The starting design is a nanobody modelled against a largely helical surface of the molecular chaperone TorD from Tropicimonas. The structures and binding effects described here come from computation, not experiment.

Target: MTVSTEDRQQIDRWLAGLFLGEVDREAIDLYRGADGAALLDQLAALPSLAPLVAALRETVCTDQDPDSLRLDLAAAYGKLFLTGGPRAVPLFASAYLSERGLLMQEPARQSAVVLSQLDMSPPPGFREPLDHIGIELNILAELAGGRGDAGLTEASYLRDHLLTWVPTLAALCARLAPIPLYRELGPATLAWLRAVETQLAVAA

Starting design: EVQLQASGGGLVQAGGSLRLSCAASRSISGFIIMGWYRQAPGKQRELVASILLSGKTYYPDSVKGRFAISRDNAENTVYLQMNSLKPEDTAVYYCNTWADGRTRFWGQGTQVTVSS

Predicted starting complex, target first:
Amino acid sequence: MTVSTEDRQQIDRWLAGLFLGEVDREAIDLYRGADGAALLDQLAALPSLAPLVAALRETVCTDQDPDSLRLDLAAAYGKLFLTGGPRAVPLFASAYLSERGLLMQEPARQSAVVLSQLDMSPPPGFREPLDHIGIELNILAELAGGRGDAGLTEASYLRDHLLTWVPTLAALCARLAPIPLYRELGPATLAWLRAVETQLAVAA
Amino acid sequence: EVQLQASGGGLVQAGGSLRLSCAASRSISGFIIMGWYRQAPGKQRELVASILLSGKTYYPDSVKGRFAISRDNAENTVYLQMNSLKPEDTAVYYCNTWADGRTRFWGQGTQVTVSS
């Protein structure tokens, strides 16, 4: 299925948002509302994202009190993505690339260069390494919109900066995540990135 | 951070038309959802139109066929065309965006009053 530039940007930013922080009360209210439902219906039409949409609905679109749900989701996010330990899933590339310490800092440095080249900044108050998957997905969205150049394209960035480590992140989410939303988030992101890779290769 | 400025409200007779504008402080080309909500006195705020980044639109039955949302990326503006206005459409109208997949931004309201 061919996905438009605008849809690729939307999907990249949506996935980035799910990684960049907890599903908060505003997001719960949006997903339970009519405009959020319309977004989820659109996303579910894509085979790569349908399992994630189903898991998100199962997790969020329930009768549970939204303040209670927010606390449960915050606890799940923090336990899975923010705490170290045997059941944690790091959200930045350098944690996965088996390089020496100097080389493990290279992905964050590369992200800083790309952000500068694209005249982008991380969100205000962002304290995590710049090779965080949410930052990389936002970069990919801008490149899908045509902001790159011959040396920095959606296709090259996807290959060189995401597909090098997202498969491992996806496998960890599938095995370790305690709730359906985060269990499907990594696998769906990987499936999405591979669908984009295939589309871009055919168009070349 | 996104600031939204809604305008175009006013007094109109039943059957008339108004066009609301919502100008954003930065590019809207990547905004995931842009929407218009309204709140009448004593009522809950309700969605009246939304447009996804893909261009897909949604309208509740109460306004379907009468209201049309559109976006102009070059002007960083989202519009709500309101036709065949009824006294029941009297409310403060707010624009809203979910720009980055995490944060919801609201504009200041603009009053629409439809006289019978």

Numbering is sequential along each chain, not by an antibody scheme. Binder I32, I33 and W98 cover a hydrophobic patch formed by target W14, L30, Y31 and L39. In CDR2, L52 and L53 lie against target Q10, A38, L39 and Q42, while framework Y37 hydrogen-bonds to target D35. Each design modifies the incumbent, the leading sequence at that point, and is compared with it. Substituted residues are always the binder's, and their contact partners the target's.

Design 1 introduces G101D in CDR3, where the glycine only grazes target R13 and G17. The modelled interface deteriorates sharply, and no reliable binding mode emerges. Despite the nearby arginine, the site may lack room for a charged side chain.

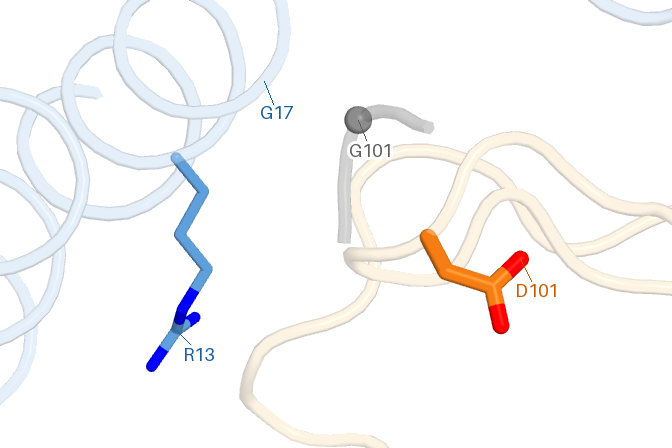
G101D, overlaid on the earlier pose near target R13 and G17, with the old residue gray, the new orange and the target blue. In every panel, a dashed line is a polar contact in that particular model; the description keeps to bonds found in a majority of the models.

Design 2 places a longer acid, G101E, at the same lightly touching glycine. This too is expected to hurt greatly, leaving the pose uncertain. Extra reach evidently does not make a carboxylate acceptable here.

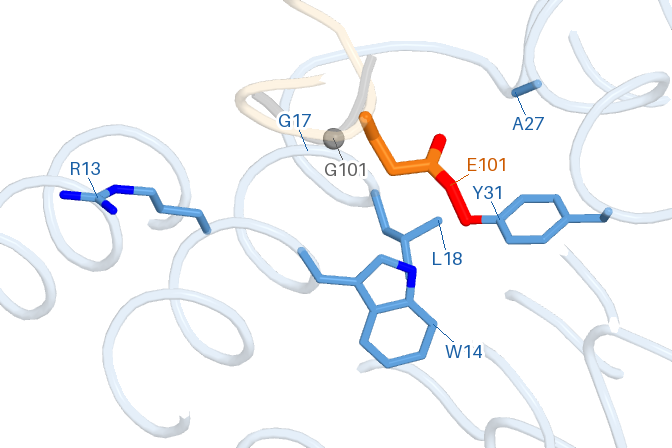
G101E with target R13, W14, G17, L18, A27 and Y31.

Design 3 combines S54G and R102I. In CDR2, S54 hydrogen-bonds to target Q42; in CDR3, R102 lies along G17, L20 and G21 and bonds to the backbone of G21 and E22. The modelled interface improves, and this design becomes the incumbent. The G54 backbone bonds to target D7 and Q10, the binder's L53 backbone takes over Q42, and I102 meets G17 and V23. Binder W98 leaves target W14 and gains E26 and A27. Glycine may let CDR2 settle closer, and isoleucine may suit its nonpolar neighbours, but their contributions cannot be separated.

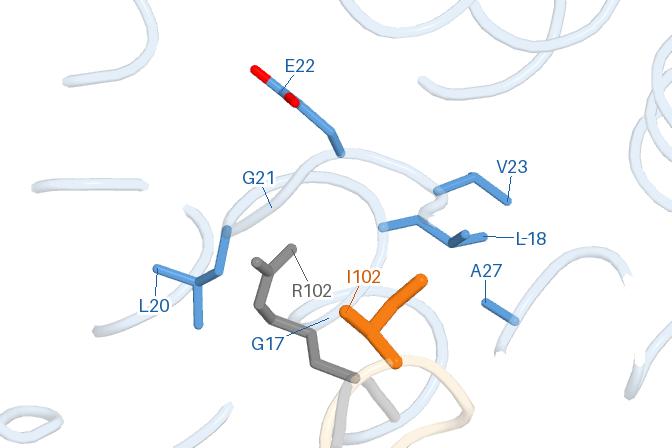
R102I with target G17, L20, G21, E22 and V23.

Design 4 makes L53P, K56R and G101F. L53 contacts target D7, Q10 and Q42, K56 brushes Q42, and G101 now sits lightly against A27, L30 and Y31. Together they are expected to hurt severely, and the binder cannot be placed with confidence. Proline could distort CDR2, or phenylalanine could crowd CDR3.

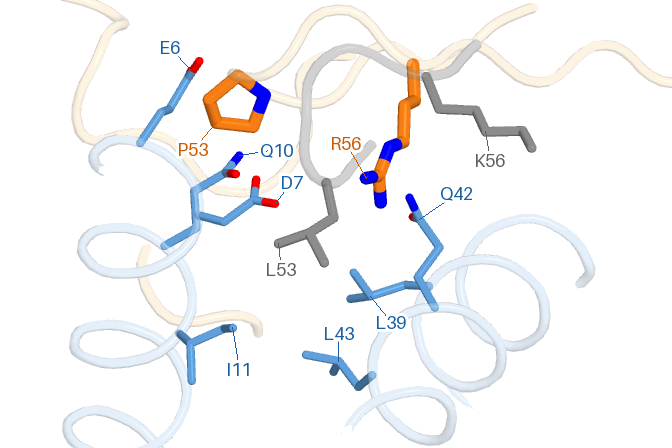
L53P and K56R, overlaid on the earlier pose near target D7, Q10, L39 and Q42.

In design 5, L52D replaces a leucine resting on target A38. A steep deterioration of the modelled interface follows, with no dependable pose. Burying an acid against a nonpolar surface, close to target D35, is probably costly.

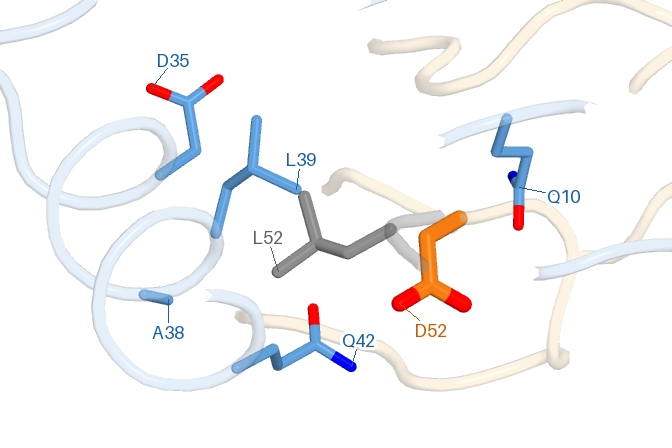
L52D, overlaid on the earlier pose near target D35, A38 and L39.

Design 6 carries S29W, I33K and S50N. S29 skims target R13, I33 covers L30 and L39, and S50 hydrogen-bonds to D35. The set is expected to hurt badly and yields no trustworthy complex. A lysine on the hydrophobic patch is a plausible cause, though it is not tested alone.

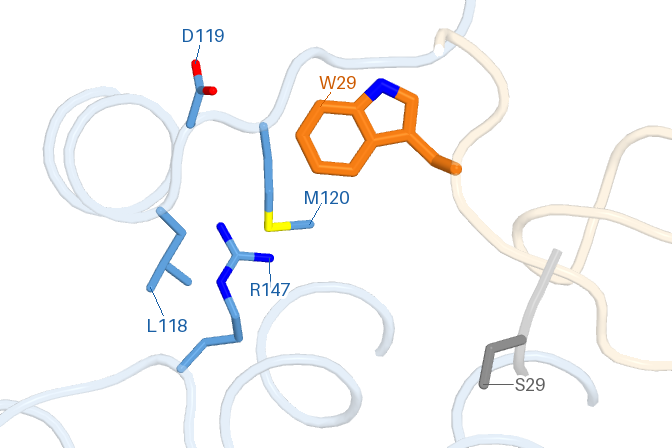
S29W, overlaid on the earlier pose near target L118, D119, M120 and R147.

Design 7 substitutes Y58I in CDR2, where the tyrosine leans on target A34. The modelled interface improves, giving a new incumbent that also retains S54G and R102I. I58 contacts target D35 and A38, and binder K56 closes on Q42, although G54 loses its bond to Q10. The compact branched side chain may fit this helix better than the ring.

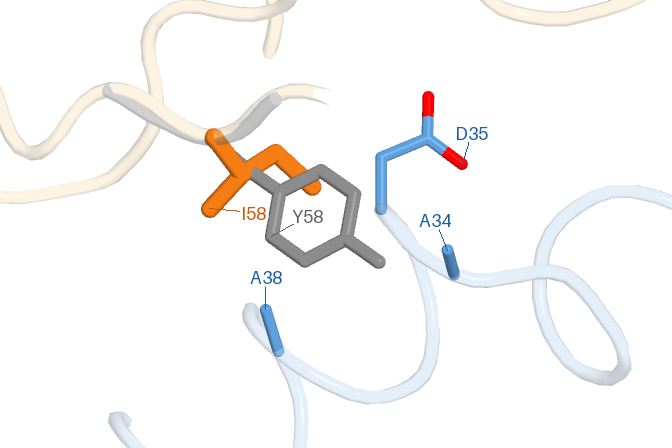
Y58I with target A34, D35 and A38.

Design 8 brings together L52I, I58Y and A99V. L52 touches target A38, I58 touches D35 and A38, and A99 grazes R13. The modelled interface deteriorates substantially. I52 and V99 keep their predecessors' partners, but Y58 returns to A34, and the hydrogen bonds from binder S50 to D35 and from L53 to Q42 disappear. Restoring the tyrosine probably accounts for some of the loss, and V99 may add to it.

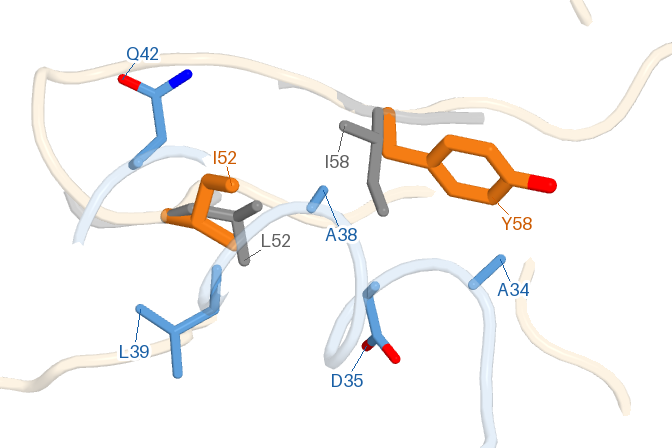
L52I and I58Y with target A34, D35, A38, L39 and Q42.

Design 9 tests S29P, F31Y and L53P. The backbones of S29 and F31 bond to target R13 and Q10 respectively, while L53 nestles among Q10, L39, Q42 and L43. The combination is expected to hurt. Y31 of the binder keeps its bond, but P29 loses the one to R13, and P53 gives up L43 while still bonding to Q42. Binder G54 also releases D7. The prolines may constrain both loops unfavourably.

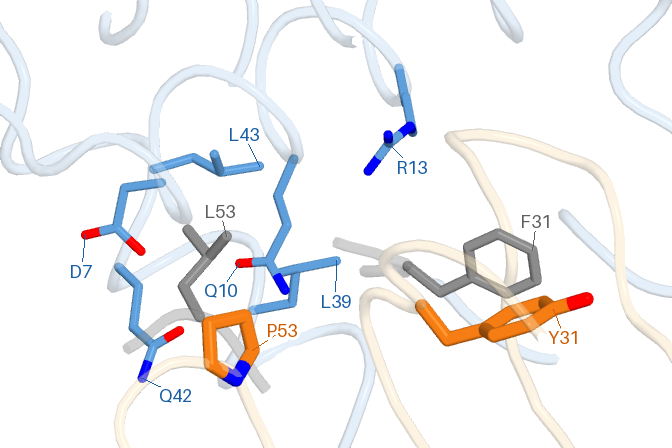
L53P and F31Y with target D7, Q10, R13, L39, Q42 and L43.

Design 10 isolates L52I, at the leucine beside target A38. The modelled interface is essentially unchanged, so the incumbent stands. I52 adds a contact with L39 to no evident benefit. The two isomers appear interchangeable, which suggests that this substitution alone does not explain design 8.

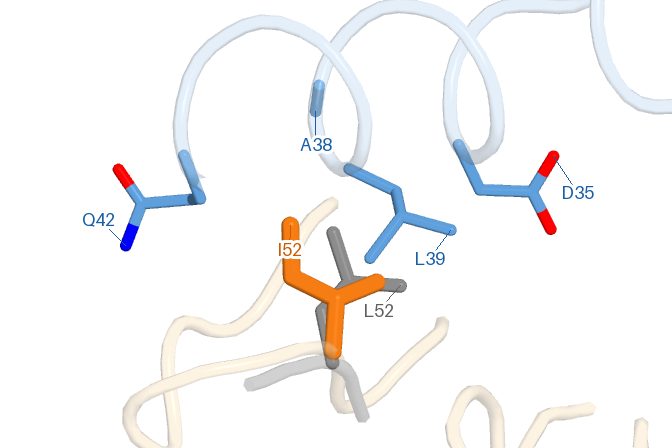
L52I with target D35, A38, L39 and Q42.

Design 11 pairs L53I with R104E. L53 lies among target Q10, L39, Q42 and L43, and R104 in CDR3 just reaches E26. The pair is expected to hurt considerably, and no pose is well supported. Branching near the backbone may fit poorly at 53, or the new glutamate may repel target E26.

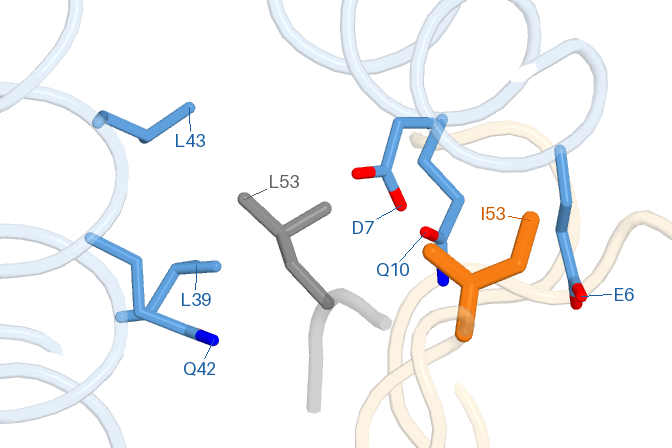
L53I, overlaid on the earlier pose near target Q10, L39, Q42 and L43.

Design 12 enlarges the same leucine, with the same partners, through L53F alone. The modelled interface deteriorates markedly. F53 keeps Q10, Q42 and L43 but trades L39 for D7, and the bond from binder G54 to D7 is lost. The ring probably fits this recess less well and displaces the neighbouring backbone.

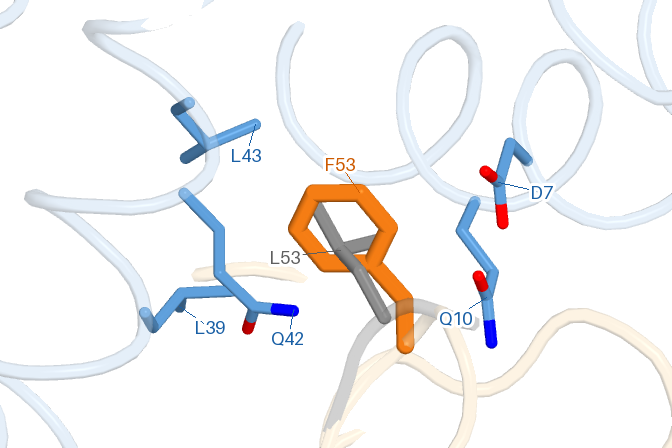
L53F with target D7, Q10, L39, Q42 and L43.

Design 13 comprises I33V, L53M and G54N. I33 spans target L30 and L39, L53 occupies its recess beside Q42, and the G54 backbone bonds to D7. These substitutions are expected to hurt a great deal. V33 no longer reaches L30, M53 shifts toward D7 and I11 and away from Q10 and L43, and N54 only grazes D7. Binder W98 also loses E26 and A27. The damage may be shared across the loops.

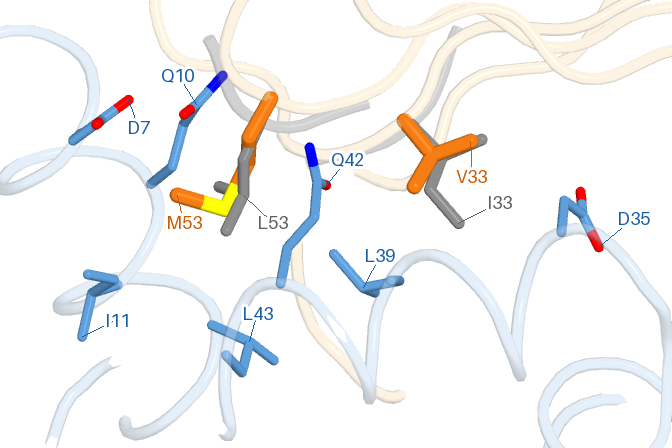
L53M and I33V with target D7, Q10, I11, L39, Q42 and L43.

Design 14 applies I33L and L52F, where I33 touches target L30 and L39 and L52 touches A38. The result is a much deteriorated modelled interface. L33 exchanges L30 for D35, and F52 spreads over A38, L39 and Q42. The contacts do not readily explain the loss, though the ring may be too bulky.

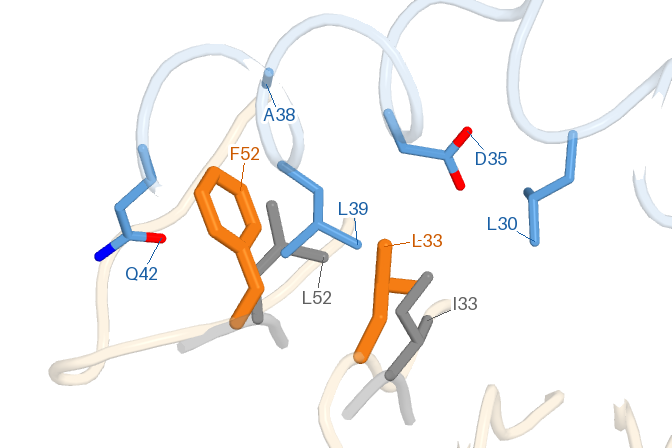
L52F and I33L with target L30, D35, A38, L39 and Q42.

Design 15 combines F31H, I33L and L52I. The F31 backbone bonds to target Q10, I33 covers L30 and L39, and L52 meets A38. This set is expected to help, and it becomes the incumbent. H31 preserves the backbone bond, L33 turns to D35, and I52 reaches A38, L39 and Q42. Binder L53 gains target I11, and S50 sits closer against D35. Because L52I alone is neutral, the gain presumably involves H31, L33 or the combination. Tolerance of L33 here also points to F52 as the likelier liability in design 14.

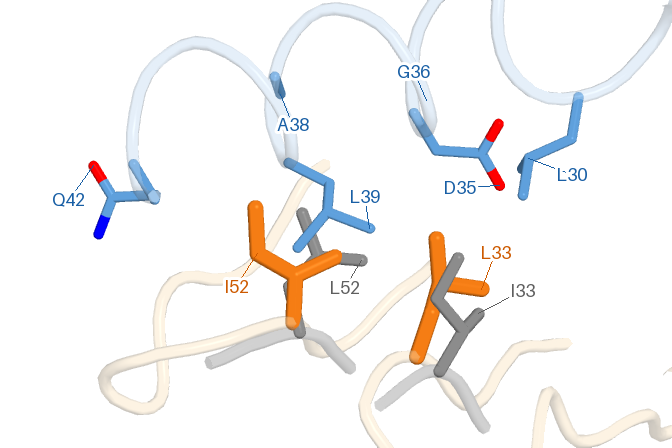
L52I and I33L with target L30, D35, A38, L39 and Q42.

Design 16 introduces S29F and G101N. S29 lightly touches target Q9 and R13, and the G101 backbone bonds to target Y31. The modelled interface deteriorates strongly. F29 contacts E6 and bonds to R13 through its backbone, while N101 meets W14, G17 and L18 and bonds to Y31. However, binder W98 loses E26 and D100 loses R13. As with the other replacements of G101, a side chain may disturb the seating of CDR3, although F29 could contribute.

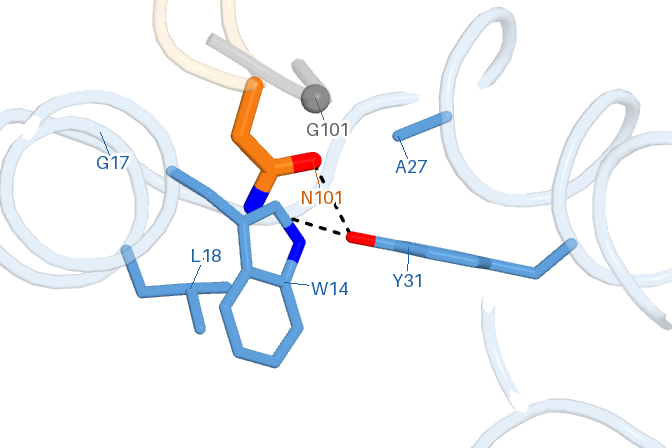
G101N with target W14, G17, L18, A27 and Y31.

Design 15 is the best overall, carrying F31H, I33L, L52I, S54G, Y58I and R102I. Its modelled interface is confidently placed and greatly improved over the start.

Final design: EVQLQASGGGLVQAGGSLRLSCAASRSISGHILMGWYRQAPGKQRELVASIILGGKTIYPDSVKGRFAISRDNAENTVYLQMNSLKPEDTAVYYCNTWADGITRFWGQGTQVTVSS

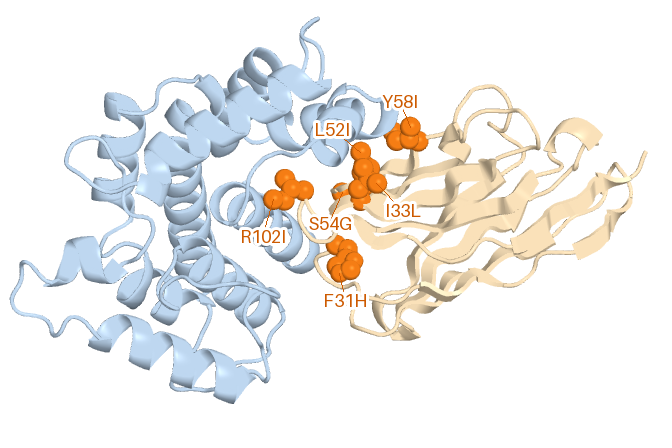
The final complex, with the target pale blue, the binder pale orange and side chains that differ from the start as orange spheres.

The predictions favour a binder that covers this target's helices with medium-sized aliphatic side chains. These include I32 against target W14 and L39, leucine or isoleucine at 52 and isoleucine at 58 against A38, and especially leucine at 53 beside Q10, Q42 and L43. Position 33 accommodates isoleucine or leucine. In CDR3, W98 covers target E26, A27 and L30, and I102 lies against G17, G21 and A27.

Polar anchoring comes largely from the binder's backbone, with 31 bonding to target Q10, 53 to Q42, 54 to D7 and 101 to Y31. Binder S50 adds a bond to target D35, and framework R71 and N73 engage E6. Glycine is favoured at 101 and appears to suit 54. The predictions argue against acids at 52 and 101 and aromatic rings at 53 and 58. With less certainty, they also disfavour a ring at 52, lysine at 33, proline at 53 and any other side chain at 101, even one that adds contacts.